Interviewer: What is the starting design, and how does it sit on its target?

Designer: It is a three-helix, 75-residue minibinder against translation initiation factor IF-3. Its structures and outcomes are all model predictions, with nothing measured in an assay.

Interviewer: The target reads: MLSEVNKISKNFAINQEIREKEVRLISSTGEQLGVVSGRDAQRMADEAELDLVMISPNAKPPVCKIMDYGKFIYEQSKKEKEAKKKQKVISVKEIRVSPTIEKHDLEIKAKNAKKFLEAGDKVKITVRFRGREAEHSHVGVKILDSFLAQLEEVCSVEKPAKLEGRNMIMILAPKKA

The starting binder reads: SEEEEERQYIFMIYIFTDIVLQSIPSGKAEENIEFLIEVLAENIPDKDKFEEFKELFLELLKEELEEAEEEEEEQ

The predicted pose of the binder on its target:
Amino acid sequence: MLSEVNKISKNFAINQEIREKEVRLISSTGEQLGVVSGRDAQRMADEAELDLVMISPNAKPPVCKIMDYGKFIYEQSKKEKEAKKKQKVISVKEIRVSPTIEKHDLEIKAKNAKKFLEAGDKVKITVRFRGREAEHSHVGVKILDSFLAQLEEVCSVEKPAKLEGRNMIMILAPKKA
Amino acid sequence: SEEEEERQYIFMIYIFTDIVLQSIPSGKAEENIEFLIEVLAENIPDKDKFEEFKELFLELLKEELEEAEEEEEEQ
């Protein structure tokens, strides 16, 4: 419970919170120092009067960086304000259809995909087959061709339609405005 | 939660961007880009999410380099 709250409020483990025996260390100047003991990593950070920050806890060994964590957090909040004004976050929106979808409903789904694509998102369109429907996978190709035809001016095909198990999946990427 | 996970990925990407920028004077930027993409892959097991945040990292890095060259604020 306490560790979960600390992760939410801190994002990264720092200094004495780092208990791993070995870490892959990045210096304050961005230099890879290789795998060192957690004790040596902390000593190097202390000698530089900086923090040891675990930036990648799930790597093996975990990756740590020597840096001024407080300064980073302060500067990061300012950067996030500016980045939100200038930068779109690229995301993938999933739209699911059945192989029995009617044309009008398909048009509604295409309109939603157009909005996502115009906003800069990728669209993953999935035709989900149930039971014996998978024996007629060519129906999914026709559905996805009709779907794509409604979007040709706003997207490009990043991954063409492919049957993966019971799902036929196509990924569309936005065109440059 | 998914929101907390994605927030952590965004902070990781900002640190990664700083690491690359810090390593330009030593000539290690390209090496660090390759390394940090591998680190990202280890931390984001969902392939779709990994590709999304990899692209975000590279776009953010490109923008940071361009803004440094321009040194201008938009009014």

Where do they meet?

Designer: On helix 1, binder F11, Y14, I15, F16 and I19 cover a largely hydrophobic patch including target F12, I26, I55 and F72. Helix 2 lies against the target's strands and loops, while helix 3 offers a salt bridge from E64 to target K79.

Interviewer: What does N43D do on helix 2?

Designer: It strengthens predicted binding and becomes the parent. Like asparagine, aspartate hydrogen-bonds to target S56 and the N58 backbone, and its charge may make it a better acceptor. Elsewhere, binder R7 gains a salt bridge to target E80 while E64 loses its own, so the benefit may not be local.

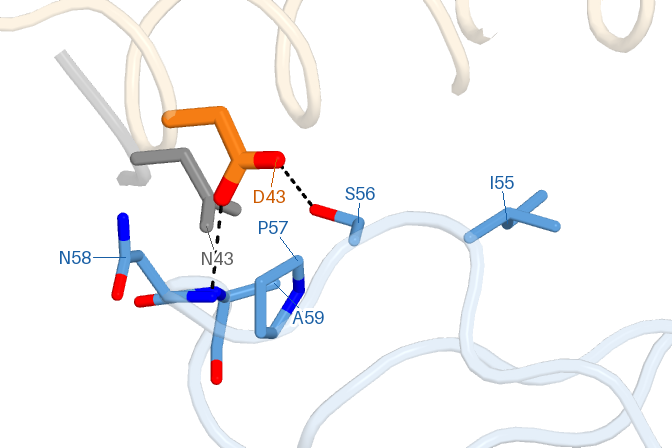
N43D beside target S56, P57 and N58, with the old side chain gray, the new one orange and target residues blue. Dashes in these pictures mark polar contacts in a single prediction; the description keeps to bonds found in a majority of the models.

Interviewer: And E74A, at the end of helix 3?

Designer: Predicted binding is about the same, so the parent stays. Neither side chain has a lasting contact with the target.

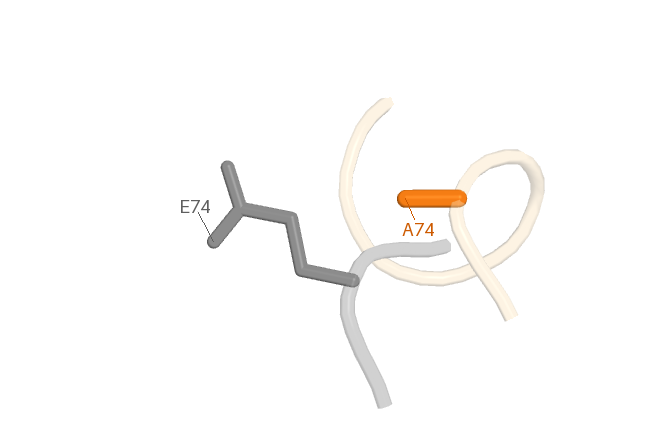
E74A, with no target residue close enough to draw.

Interviewer: What about I19T on helix 1?

Designer: The model sees no real difference, and I19 stays. Threonine rests on target I26 and K65 as isoleucine does, perhaps because it keeps a branched shape and a methyl group.

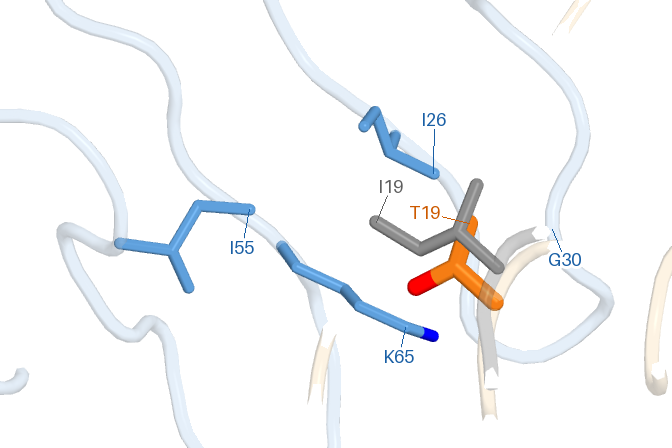
I19T with target I26, G30, I55 and K65.

Interviewer: How does F35M fare on helix 2?

Designer: It is about as likely to bind, by the model, and is not kept. Phenylalanine lies against target R24 and Q32, methionine against I26 and Q32. A flexible hydrophobic chain apparently substitutes for the ring.

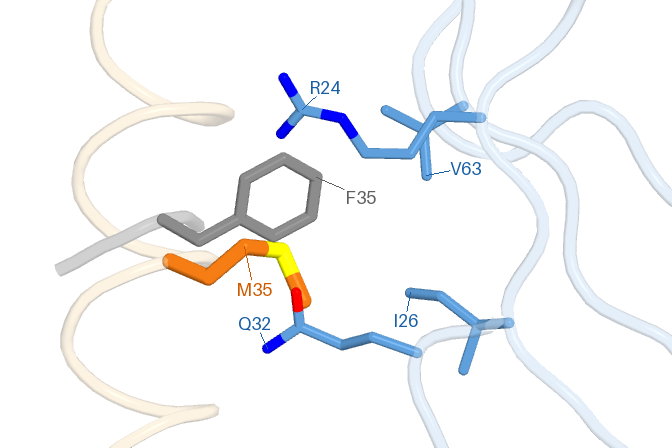
F35M with target R24, I26, Q32 and V63.

Interviewer: What happens with E4R/F11Y/L36F?

Designer: Predicted binding is far weaker, and the candidate is dropped. Binder F11 nestles among target F12, F72, Q76 and E80, whereas tyrosine only grazes that area. R4 finds no steady partner, and F36 settles against target I26. Tyrosine's hydroxyl may be hard to bury, though no swap is isolated here.

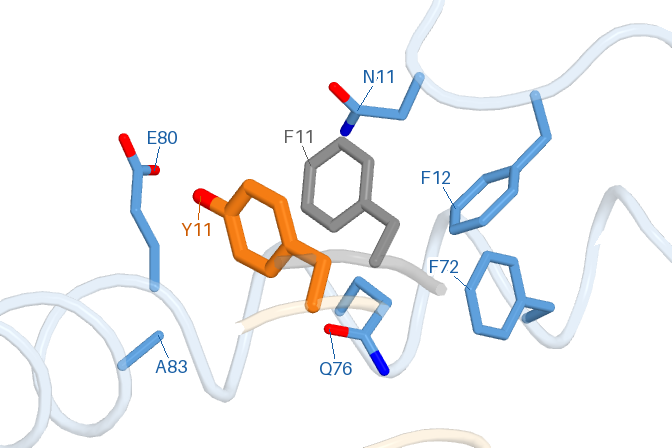
F11Y with target N11, F12, F72, Q76, E80 and A83.

Interviewer: And F11Y/I19E/F35Y?

Designer: By the model, it is much less likely to bind, so the parent stands. There is no reliable placement from which to read new contacts. All three swaps add polarity where the parent packs against the target, including a charge beside target I26, and any could be responsible.

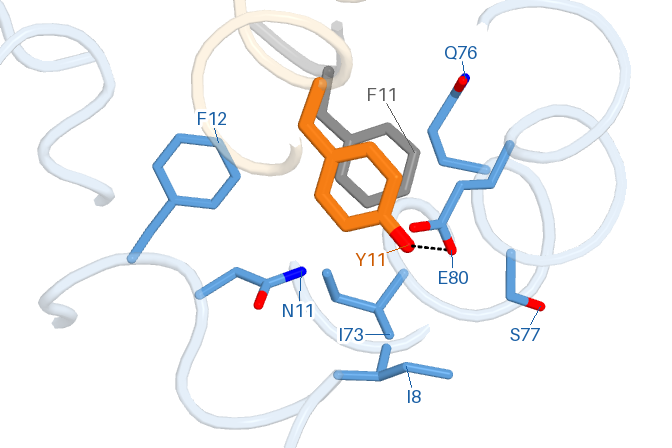
F11Y with target residues including F12, I73, Q76 and E80.

Interviewer: What does E4D do near the start of helix 1?

Designer: It leaves predicted binding roughly level and is not adopted. Glutamate only brushes target K7 and S9, so the shorter aspartate, which has no steady contact, gives up little there.

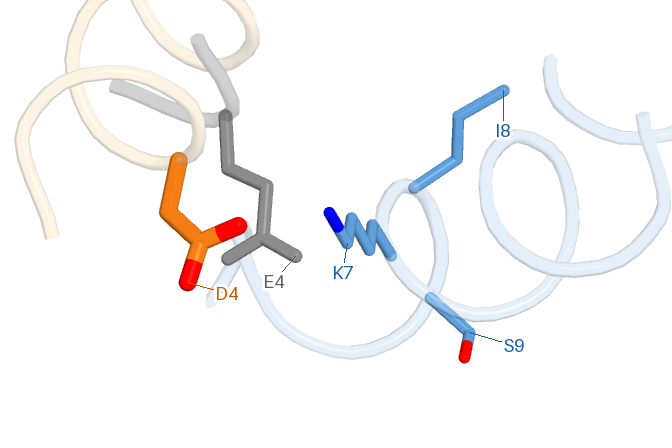
E4D with target K7, I8 and S9.

Interviewer: What about Q8R, a turn further along?

Designer: This candidate is more likely to bind, by the model, and becomes the parent. Glutamine touches only target F12. Arginine also reaches N11 and P57 and hydrogen-bonds to the I55 backbone, so its length and donor groups plausibly help. Binder M12 gains contact with target S56, although D43 loses its hydrogen bond there.

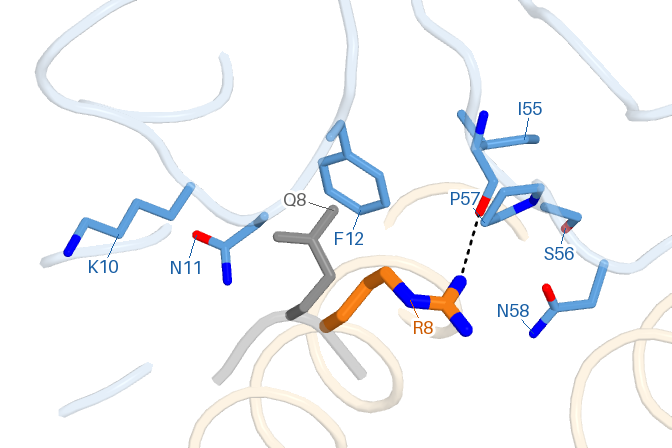
Q8R with target residues including N11, F12, I55 and P57.

Interviewer: How does I15L/F16N/S23E fare on the same helix?

Designer: Predicted binding weakens sharply, and the swaps are discarded. In the parent, I15 touches target F12, I55, K65, M67 and F72, F16 leans on I55, and S23 skims T29 and G30. The candidate cannot be placed with confidence. Replacing the F16 ring with a polar amide may uncover hydrophobic surface, but the other swaps could matter too.

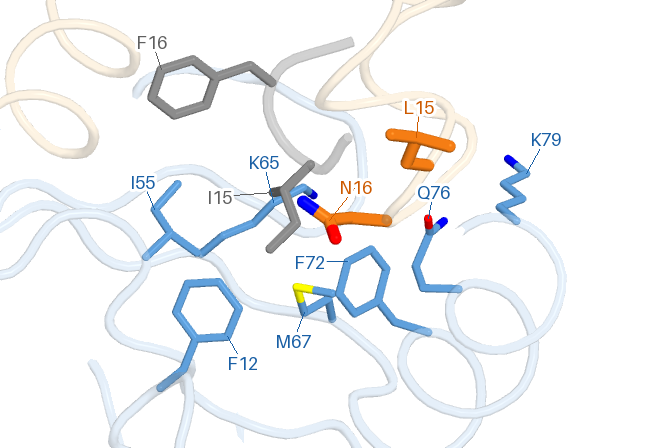
I15L and F16N laid onto the earlier design's pose, with target residues including F12, I55, M67 and F72.

Interviewer: And the charge reversal E6R?

Designer: It makes little difference to predicted binding, so E6 stays. Neither side chain at this helix 1 position holds on to the target.

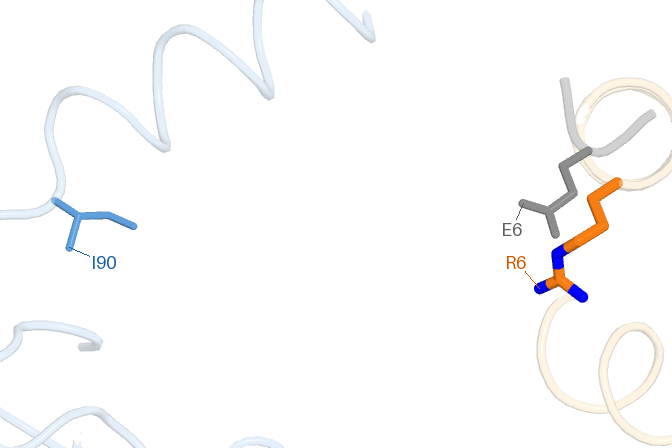
E6R with target I90.

Interviewer: What about E64D on helix 3?

Designer: Predicted binding is essentially unchanged, and the parent remains. Its E64 lacks the starting salt bridge to target K79, and aspartate does not restore it.

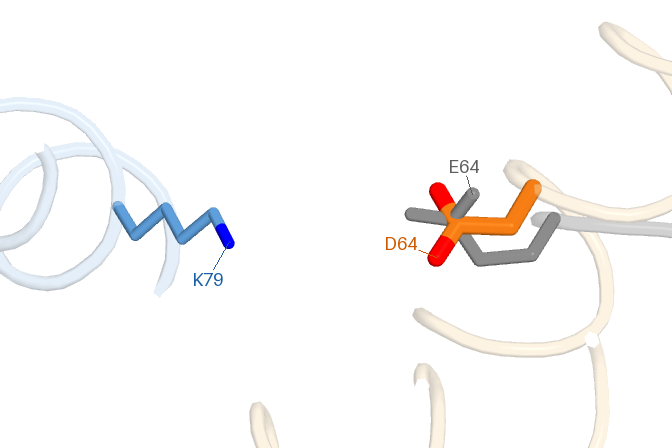
E64D with target K79.

Interviewer: What does V39F do on helix 2?

Designer: It makes the design less likely to bind, by the model, so valine stays. Both rest on target V63, and the ring also reaches R24. However, binder R8 loses its backbone hydrogen bond, M12 leaves target S56 and I15 leaves target K65. The extra bulk may nudge helix 1 out of place.

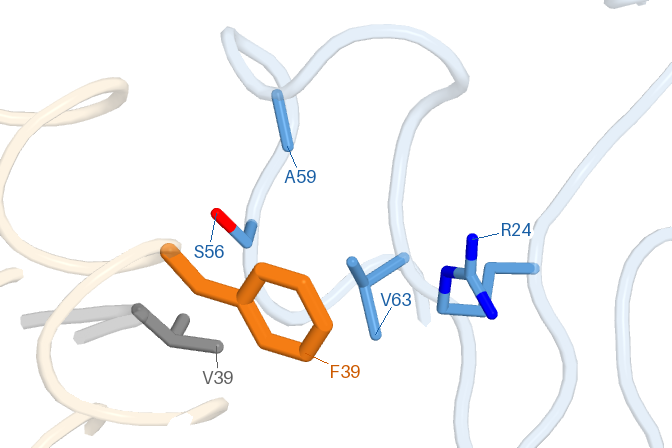
V39F with target R24, S56, A59 and V63.

Interviewer: How does I19T fare on this parent, with R8 present?

Designer: Again predicted binding hardly moves, and I19 stays. This time threonine touches target G30 instead of I26 and K65, while binder F35 picks up I26, possibly compensating.

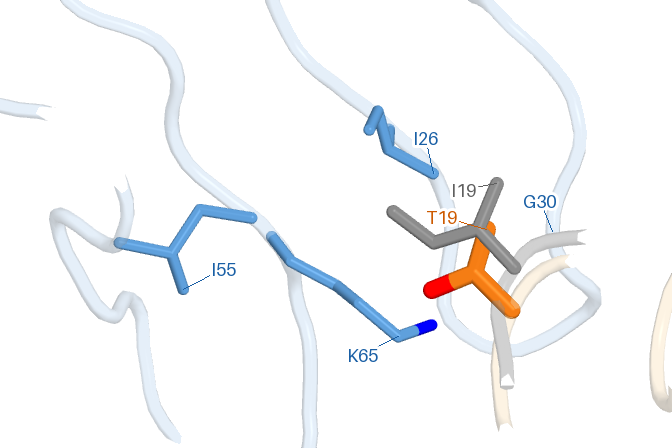
I19T with target I26, G30, I55 and K65.

Interviewer: What happens with Y14L/I15A/E52T?

Designer: Predicted binding is stronger, making this the parent. On helix 1, L14 keeps target Q76 and K79 but gives up F72 and A83, while A15 retains only I55 and F72. On helix 3, T52 packs against target I90, which glutamate only grazes. Binder D18 gains a hydrogen bond to target Q76, F53 meets target Q87, and the E64 salt bridge returns, though R8 loses its backbone bond. Smaller side chains may let the binder settle closer to the target's long helix, but no swap can be credited alone.

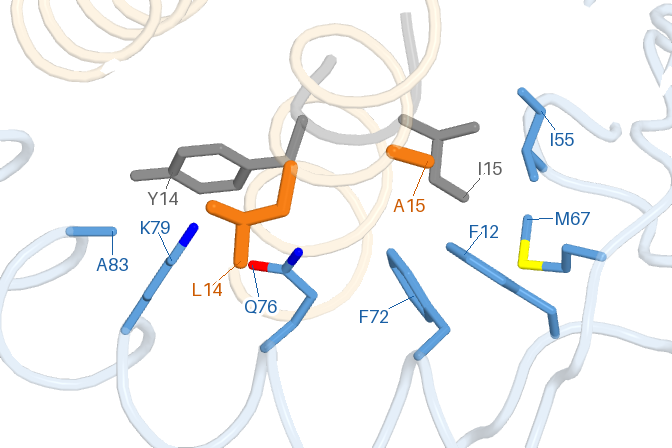
Y14L and I15A with target residues including I55, F72, Q76 and K79.

Interviewer: And E31R/E42L/E59L?

Designer: The model finds it far less likely to bind, and it is not kept. No dependable arrangement emerges. In the parent, E42 on helix 2 touches target A59 and hydrogen-bonds to the K60 backbone, which leucine's side chain cannot do. E31 and E59 make only glancing contacts, but removing three acids may also weaken attraction to this lysine-rich target.

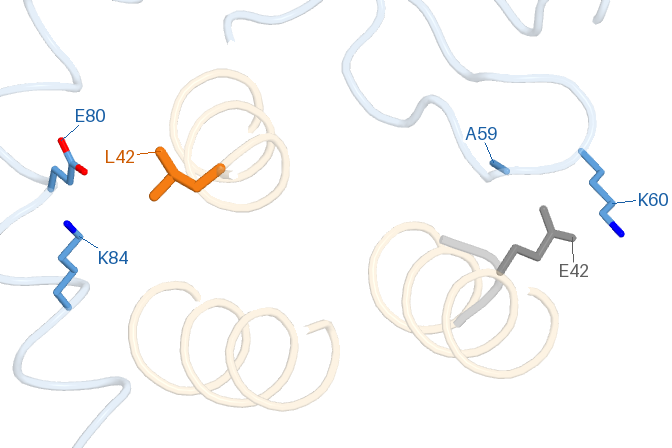
E42L laid onto the earlier design's pose, with target A59, K60, E80 and K84.

Interviewer: Which design comes out best overall?

Designer: The one carrying Q8R/Y14L/I15A/N43D/E52T. Its predicted binding is far stronger than the start's, and its interface is modelled with confidence.

Its sequence is: SEEEEERRYIFMILAFTDIVLQSIPSGKAEENIEFLIEVLAEDIPDKDKFETFKELFLELLKEELEEAEEEEEEQ

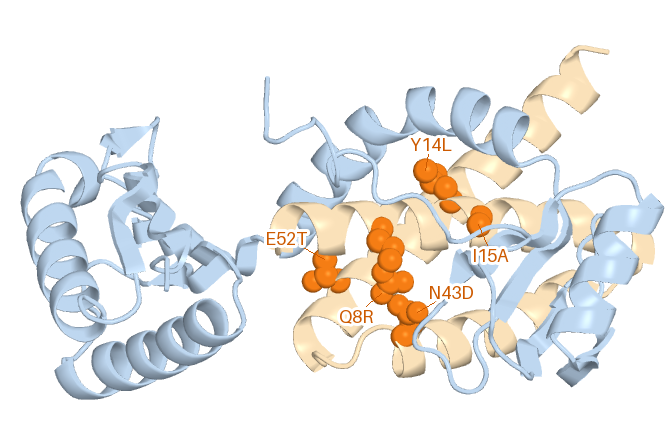
The whole final complex, with the target pale blue, the binder pale orange and side chains that differ from the start as orange spheres.

Interviewer: So what does this target want from a binder?

Designer: The predictions favor a hydrophobic center on helix 1, with F11 against target F12, F72 and I73, and F16 on target I55. Smaller residues at binder 14 and 15 suit it, at least alongside T52. Helix 2 does well with compact valine at 39 and acids at 42 and 43 that hydrogen-bond to the target's loop backbone. Binder 19 tolerates threonine, and 35 methionine.

Around that center, they favor arginine at 8 reaching target P57, R7 paired with target E80, and E63 and E64 paired with target K86 and K79. T52, F53 and L56 cover target Q87 and I90.

They argue against a bulky ring at binder 39. They also caution against adding polarity at 11 or 16 and stripping the acids at 31, 42 and 59, though that evidence comes only from combined swaps.